Tuning a nanobody against an OmpA family protein

The surface this nanobody covers is one face of a helix, together with the loop and strand that follow it, on an OmpA family protein from Alteromonadales. It mixes polar side chains with hydrophobic ones.

Target sequence: MNHLTETSSVLNFYPQAQAKVVGHTDSTGSALYNQNLSEHRAQAVVNKLIELGATPTQLEWKGEGESQPVADNNTAEGRAKNRRVEITIPSFQHQE

Starting nanobody: EVQLVESGGGLVQAGGSLRLSCVASGITLKKRLNAWYRQPPGNERDWVATILNGHPTYADSVKGRFTVSRDNAKNTLYLQMNSLEPEDTATYYCWDNRAKIWGQGTLVTVSS

The predicted pose of the binder on its target:
């Protein structure tokens, strides 16, 4: 099942939900270059979510550049894991 | 102060064209997610088009008839509306995702 298709479906089912799309890089290259790259990655995912039916007012995006690693940047495998886009839907009230 | 100001709305006959503008002040539109929405009389605000990183996306009801664009030098978002139909009658709003703001809207009325 496509993760982006699932995300778009959740946002449509819960109109008050918000999704935050955050791009990341490994530590290769300058911080400025990586900031721009992480932003571009996030933007591409946002565009795809909108194409899949997500409402733009339910989306935020940002780039964190290289500042938030999840794995060891000194190994090729770790760098590959750091080159990622994370999508989160923070908790929201669905009572009434 | 951050503002979005729409203009270019008016009365037009079916089949006609209008170009809407949204001029931003207090923010720079470059690299932002901007959108056009519309609110038909008595209805909720509906998404029309989005532009992000030079990539436009459209609601199915307007594909092929409407074109969104942005002129970064003029800090202005545009909506070119062709082959207008009475169902396109609405107040049109521009939106900036990062600032979470709407413009005041510009009324488009399409008569048969």

Every structure and binding outcome here is computed rather than measured. Residues are numbered sequentially along each chain, not by an antibody scheme. Mutations are always in the binder, and each step is made on, and compared with, the current lead, the best design so far.

1. Q: The binder's Leu52, in CDR2, rests against target Gln43, Val46, Asn47 and Trp61, and forms a backbone hydrogen bond to Asn47. Is the L52M variant predicted to retain less affinity than the starting design? A: Yes, it retains less. No reliable binding pose emerges. Flexible, unbranched methionine may fill this site between helix and strand less snugly.

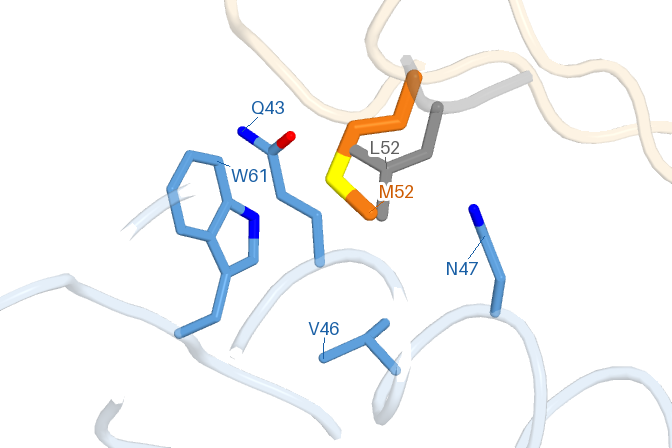
L52M beside target Gln43, Val46, Asn47 and Trp61, with the old side chain gray, the new one orange and target residues blue. The close-ups each come from a single predicted structure, whose polar contacts are dashed; some don't hold up in repeat predictions, and the text doesn't count them.

2. Q: In CDR2, Asn53 hydrogen-bonds to target His40 and Gln43, while His55 touches target Asn47 and hydrogen-bonds to Glu51. CDR3's Ala99 has no lasting contact. Is N53G/H55F/A99S a predicted gain or loss? A: Seemingly a gain, and it becomes the current lead. Gly53 only grazes Gln43, Phe55 lies against Asn47 and Glu51, and Ser99 stays uninvolved. Aromatic packing may outweigh the lost hydrogen bonds, though no mutation is isolated.

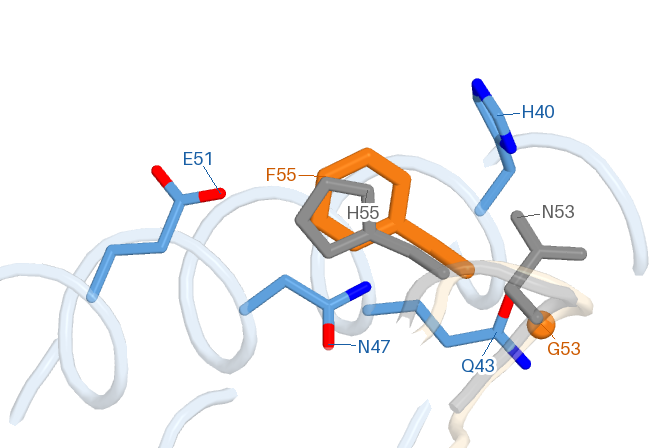
H55F and N53G near target His40, Gln43, Asn47 and Glu51.

3. Q: CDR1's Lys31 forms a salt bridge with target Glu39, while CDR2's Gly54 and Pro56 have no steady partners. How does K31I/G54D/P56T affect the computed favourability of binding? A: It goes down sharply, and the complex cannot be placed with confidence. Isoleucine cannot pair with Glu39, which is one possible cause among three changes.

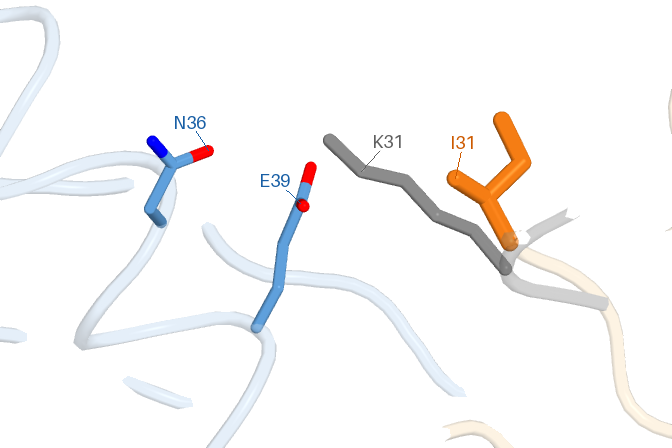
K31I near target Asn36 and Glu39.

4. Q: Suppose someone swaps in K31I/L52I, replacing the lysine paired with target Glu39 and the leucine beside target Val46 and Trp61. Is that a predicted upgrade? A: No, a large downgrade, with no dependable pose. Charge pairing and side-chain shape change together, so either could be responsible.

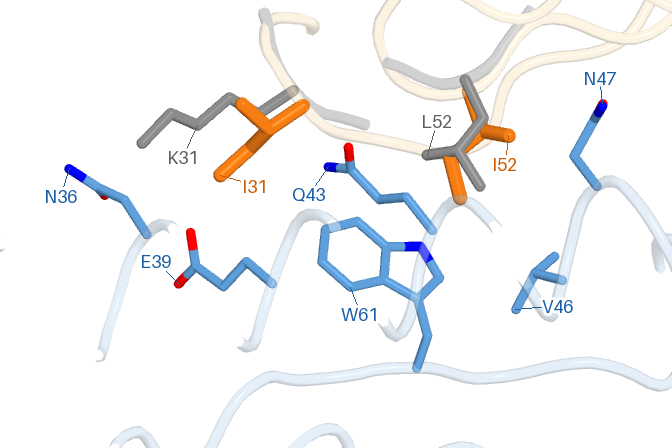
L52I and K31I with target Asn36, Glu39, Gln43, Val46, Asn47 and Trp61.

5. Q: Binder Leu52 has four target neighbours and a backbone bond to Asn47. Is L52I alone expected to improve, impair or maintain binding? A: It likely impairs it greatly. Ile52 keeps all four neighbours but loses the hydrogen bond, and binder Phe55 leaves target Glu51. Branching nearer the backbone may sit awkwardly in the loop as it stands.

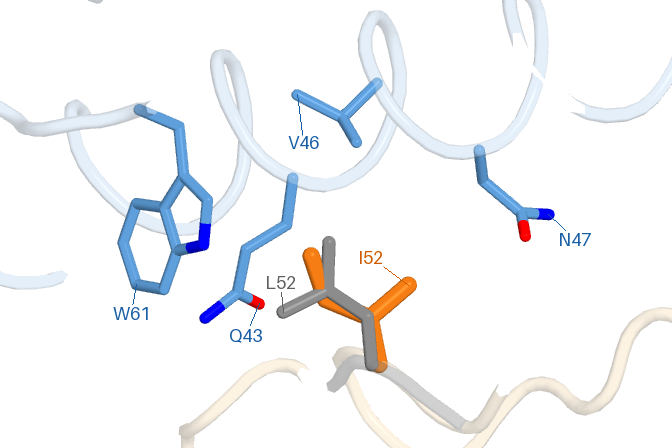
L52I among target Gln43, Val46, Asn47 and Trp61.

6. Q: L52I/G54D changes that same leucine and a glycine with no steady target contact. Does it retain less predicted affinity than the current lead? A: Yes, far less. Ile52 again lacks the backbone bond, and Asp54 finds no partner. Binder Phe55 trades target Glu51 for His40, Gln43 and Ala44, and binder Trp102 leaves target Thr57. The aspartate seems to offer no rescue.

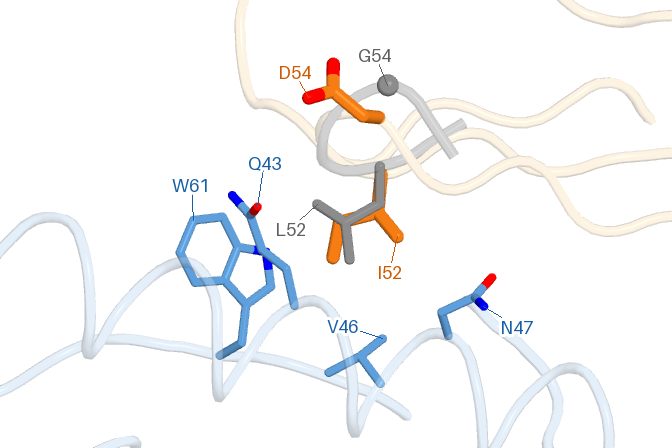
L52I and G54D, with target Gln43, Val46, Asn47 and Trp61.

7. Q: Binder Lys31 pairs with target Glu39, Gly53 brushes target Gln43, and CDR3's Asn97 hydrogen-bonds to the backbone of target Leu59. Is K31Q/G53K/N97W a modelled gain or loss? A: Seemingly a heavy loss, leaving the pose uncertain. Removing a charge pair while adding bulk at two positions could disturb the fit in several ways.

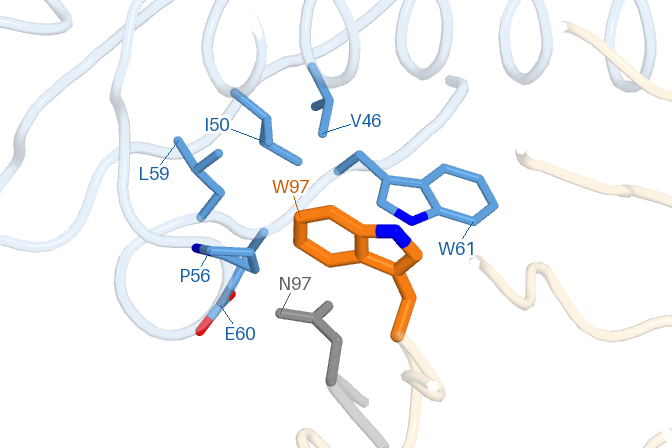
N97W near target Val46, Ile50, Pro56, Leu59, Glu60 and Trp61.

8. Q: The binder's Pro56 makes no sustained target contact. How does P56T affect the computed favourability of binding? A: It goes down. Thr56 just reaches target Asn47, while binder Leu52 loses its backbone bond to that residue and Phe55 shifts from target Glu51 to Gln43 and Ala44. Proline's rigid ring may have been holding the loop in a shape that suits leucine.

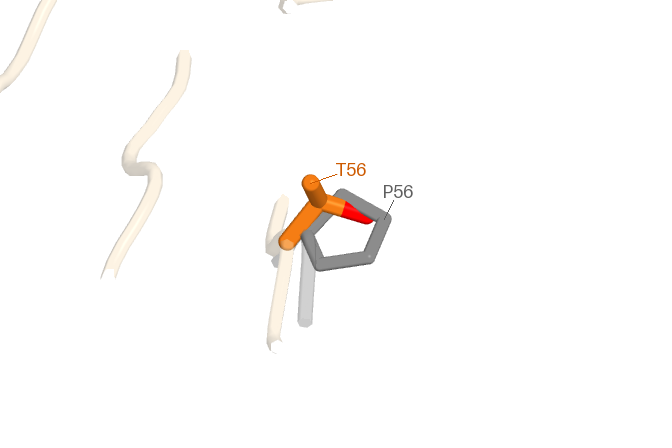
P56T, with no target residue close enough to be drawn.

9. Q: CDR2's Thr57 leans on target Ile50 and Glu51. Would swapping in T57A be a predicted upgrade? A: No, a steep downgrade. Ala57 hardly reaches Ile50, suggesting that this version of the loop depends on threonine's packing.

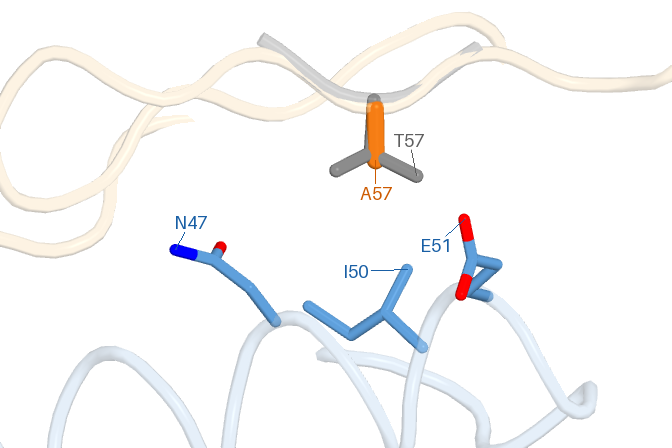
T57A beside target Asn47, Ile50 and Glu51.

10. Q: K31S/L52D replaces the binder's partner for target Glu39 and its leucine against target Val46 and Trp61. Is it expected to improve, impair or maintain binding? A: It likely impairs it severely, and no credible pose remains. Serine cannot make the salt bridge, and burying aspartate among hydrophobic groups is probably costly.

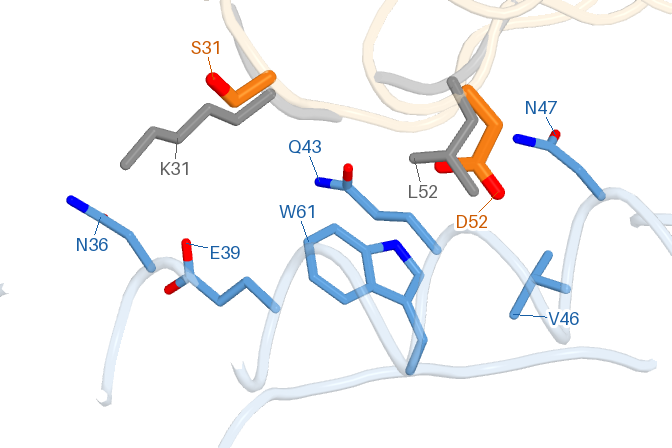
L52D and K31S, laid onto the earlier design's pose, with target Asn36, Glu39, Gln43, Val46, Asn47 and Trp61.

11. Q: Binder Leu52 nestles between the target's helix and strand, and Gly53 skims target Gln43. Does L52V/G53M retain less predicted affinity than the current lead? A: Yes, much less, with no settled pose. Valine may underfill the site, or methionine may crowd the helix.

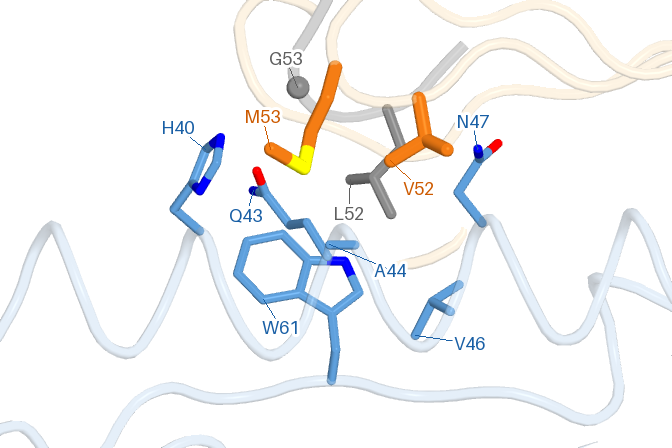
L52V and G53M near target His40, Gln43, Ala44, Val46, Asn47 and Trp61.

12. Q: L52I/P56T replaces both the leucine bonded to target Asn47 and the proline with no steady partner. Is it a predicted gain or loss? A: Seemingly a gain, giving a new current lead, although each mutation loses alone. Ile52 keeps the four neighbours without the backbone bond, and Thr56 grazes Asn47. Binder Phe55 moves from target Glu51 to His40 and Gln43, and binder Lys31 gains a backbone hydrogen bond to Gln43. Perhaps removing proline lets the loop settle around isoleucine.

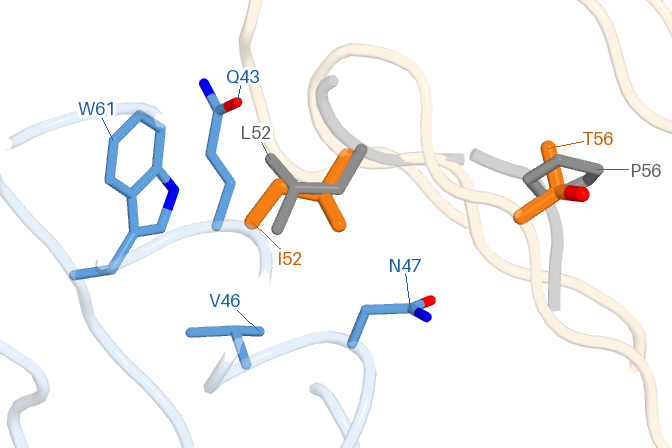
L52I and P56T, with target Gln43, Val46, Asn47 and Trp61.

13. Q: In CDR2, Thr50 touches target Ile50, Ile52 sits by target Val46 and Trp61, and Thr57 contacts target Ile50 and Glu51 while hydrogen-bonding to Asn47. How does T50N/I52F/T57N affect computed favourability? A: It goes down. Asn50 adds target Pro56 and Phe52 regains the backbone bond to Asn47, but Asn57 keeps only Ile50. Binder Tyr37 gains hydrogen bonds to the target loop, while Lys31 loses its bonds to target Asn36 and Gln43 and Phe55 leaves His40. The binder may be tipping away from the start of the helix.

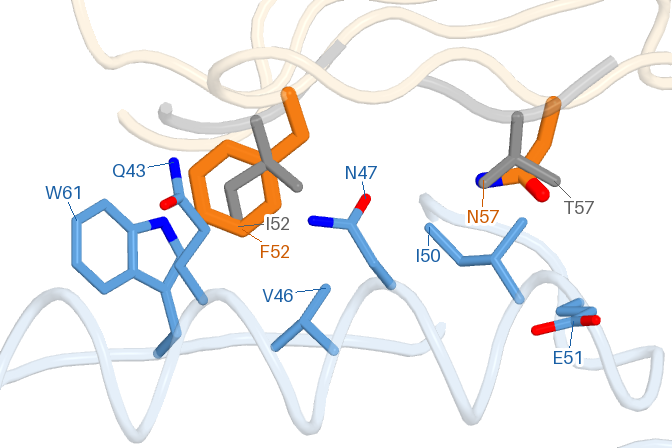
I52F and T57N near target Gln43, Val46, Asn47, Ile50, Glu51 and Trp61.

14. Q: Suppose someone swaps in T57A on this lead, where binder Thr57 bonds to target Asn47 and presses on Ile50 and Glu51. Is that a predicted upgrade? A: Yes, an upgrade, and it is carried forward. Ala57 only brushes those three, but binder Thr56 gains a backbone hydrogen bond to Asn47 and binder Thr50 reaches target Pro56. The smaller side chain may let the loop draw closer. In step 9, position 56 was proline, which has no backbone NH to donate.

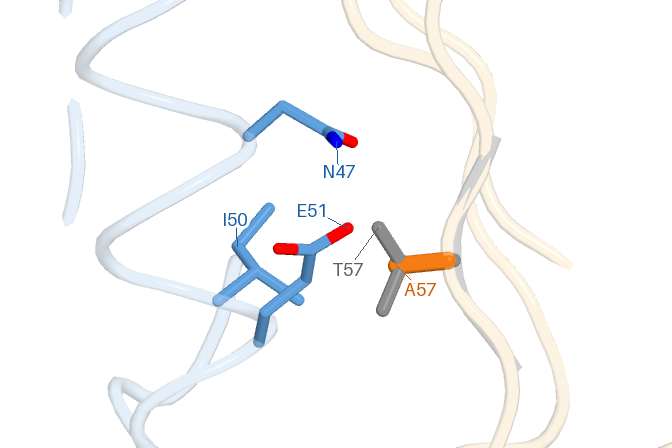
T57A beside target Asn47, Ile50 and Glu51.

15. Q: Binder Ile52 abuts target Val46 and Trp61, and CDR3's Lys100 forms a salt bridge with target Glu60. Is I52L/K100R expected to improve, impair or maintain binding? A: It likely impairs it badly. Leu52 keeps the same neighbours, but binder Thr56 loses its bond to Asn47. Arg100 leaves Glu60 to hydrogen-bond with target Gln18 and the backbone of Thr57 and Leu59. The new bonds apparently do not repay the losses.

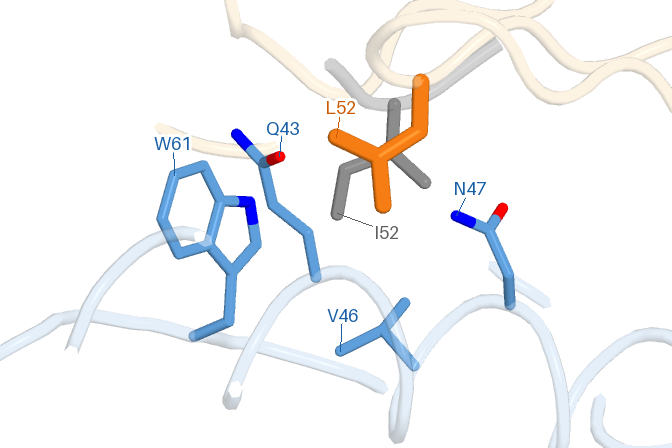
I52L among target Gln43, Val46, Asn47 and Trp61.

16. Q: I52L/A57S changes that isoleucine and the alanine lightly touching target Asn47, Ile50 and Glu51. Does it retain less predicted affinity than the current lead? A: Yes, far less. Ser57 hydrogen-bonds to Asn47, but Leu52 loses contact with it and binder Thr56 loses its backbone bond. Leucine may suit the remodelled loop poorly, or serine may compete for Asn47.

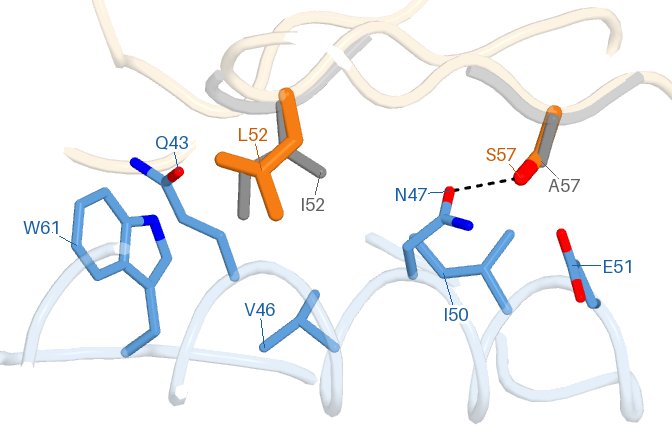
I52L and A57S near target Gln43, Val46, Asn47, Ile50, Glu51 and Trp61.

17. Q: CDR1's Leu33 rests on target Ile50, Ile52 on target Val46 and Trp61, and binder Thr56 bonds to target Asn47. Is L33S/I52T/T56D a modelled gain or loss? A: Seemingly a major loss, with no trustworthy pose. Two hydrophobic contacts turn polar and a charge is added, any of which could matter.

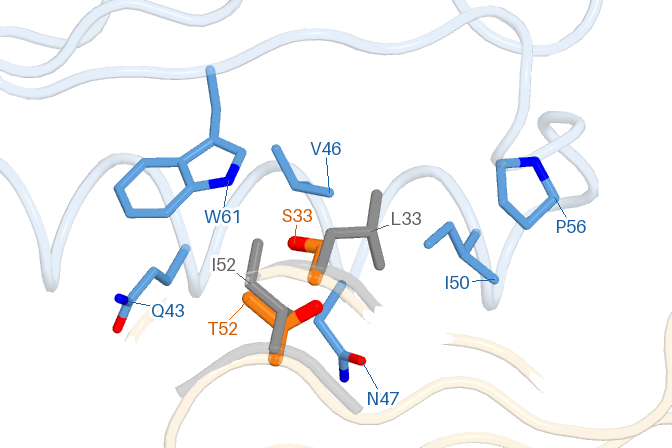
I52T and L33S, laid onto the earlier design's pose, with target Gln43, Val46, Asn47, Ile50, Pro56 and Trp61.

18. Q: The binder's Thr50 fits against target Ile50 and Pro56. How does T50L affect the computed favourability of binding? A: It falls steeply, and the pose becomes unclear. Despite the hydrophobic surroundings, leucine is probably too large here.

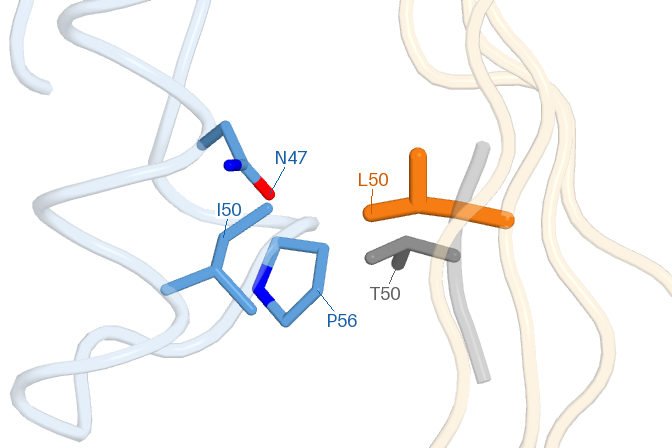
T50L near target Asn47, Ile50 and Pro56.

19. Q: Binder Leu33 and Thr50 both touch target Ile50, and Phe55 spans target His40, Gln43, Ala44 and Asn47. Would L33N/T50V/F55W be a predicted upgrade? A: No, a large downgrade, without a convincing pose. Lost hydrophobic cover, a missing hydroxyl or an oversized ring could each contribute.

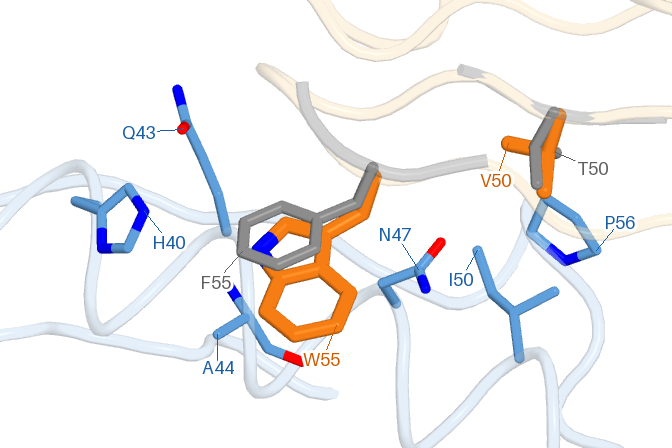
F55W and T50V, laid onto the earlier design's pose, with target His40, Gln43, Ala44, Asn47, Ile50 and Pro56.

The best design overall comes from step 14 and carries L52I/N53G/H55F/P56T/T57A/A99S. It is predicted to bind far better than the start, with a confidently modelled interface.

Final nanobody: EVQLVESGGGLVQAGGSLRLSCVASGITLKKRLNAWYRQPPGNERDWVATIIGGFTAYADSVKGRFTVSRDNAKNTLYLQMNSLEPEDTATYYCWDNRSKIWGQGTLVTVSS

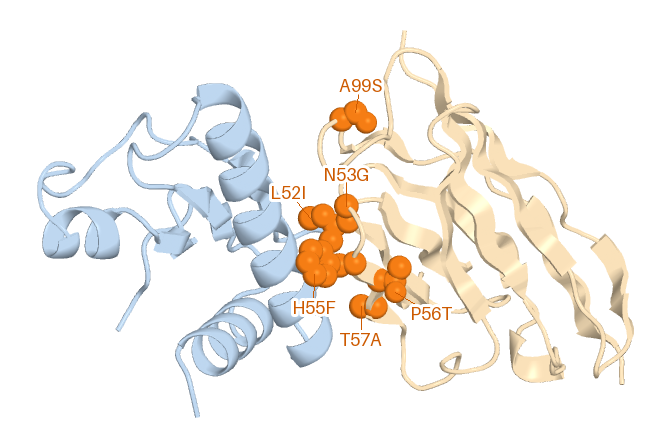
The final complex, with the target pale blue, the binder pale orange and side chains that differ from the start as orange spheres.

The predictions favor a hydrophobic centre. Binder Ile52 sits against target Val46 and Trp61, Phe55 lies along the helix, and Leu33, Trp47 and compact Thr50 cover target Ile50. Binder Trp95 meets target Pro56 and Thr57. Around this centre, binder Lys31 pairs with target Glu39, Lys100 pairs with Glu60, and Asn97 bonds to the backbone of Leu59, though these three are only ever changed alongside other positions.

The predictions also favor treating CDR2 as a unit: Ile52 and Thr56 help as a pair, and Ala57 helps only once they are present, with the backbone of Thr56 engaging target Asn47. They argue against extra bulk at binder position 50 and, more tentatively, against polar residues at 33 or 52 and against giving up either salt bridge.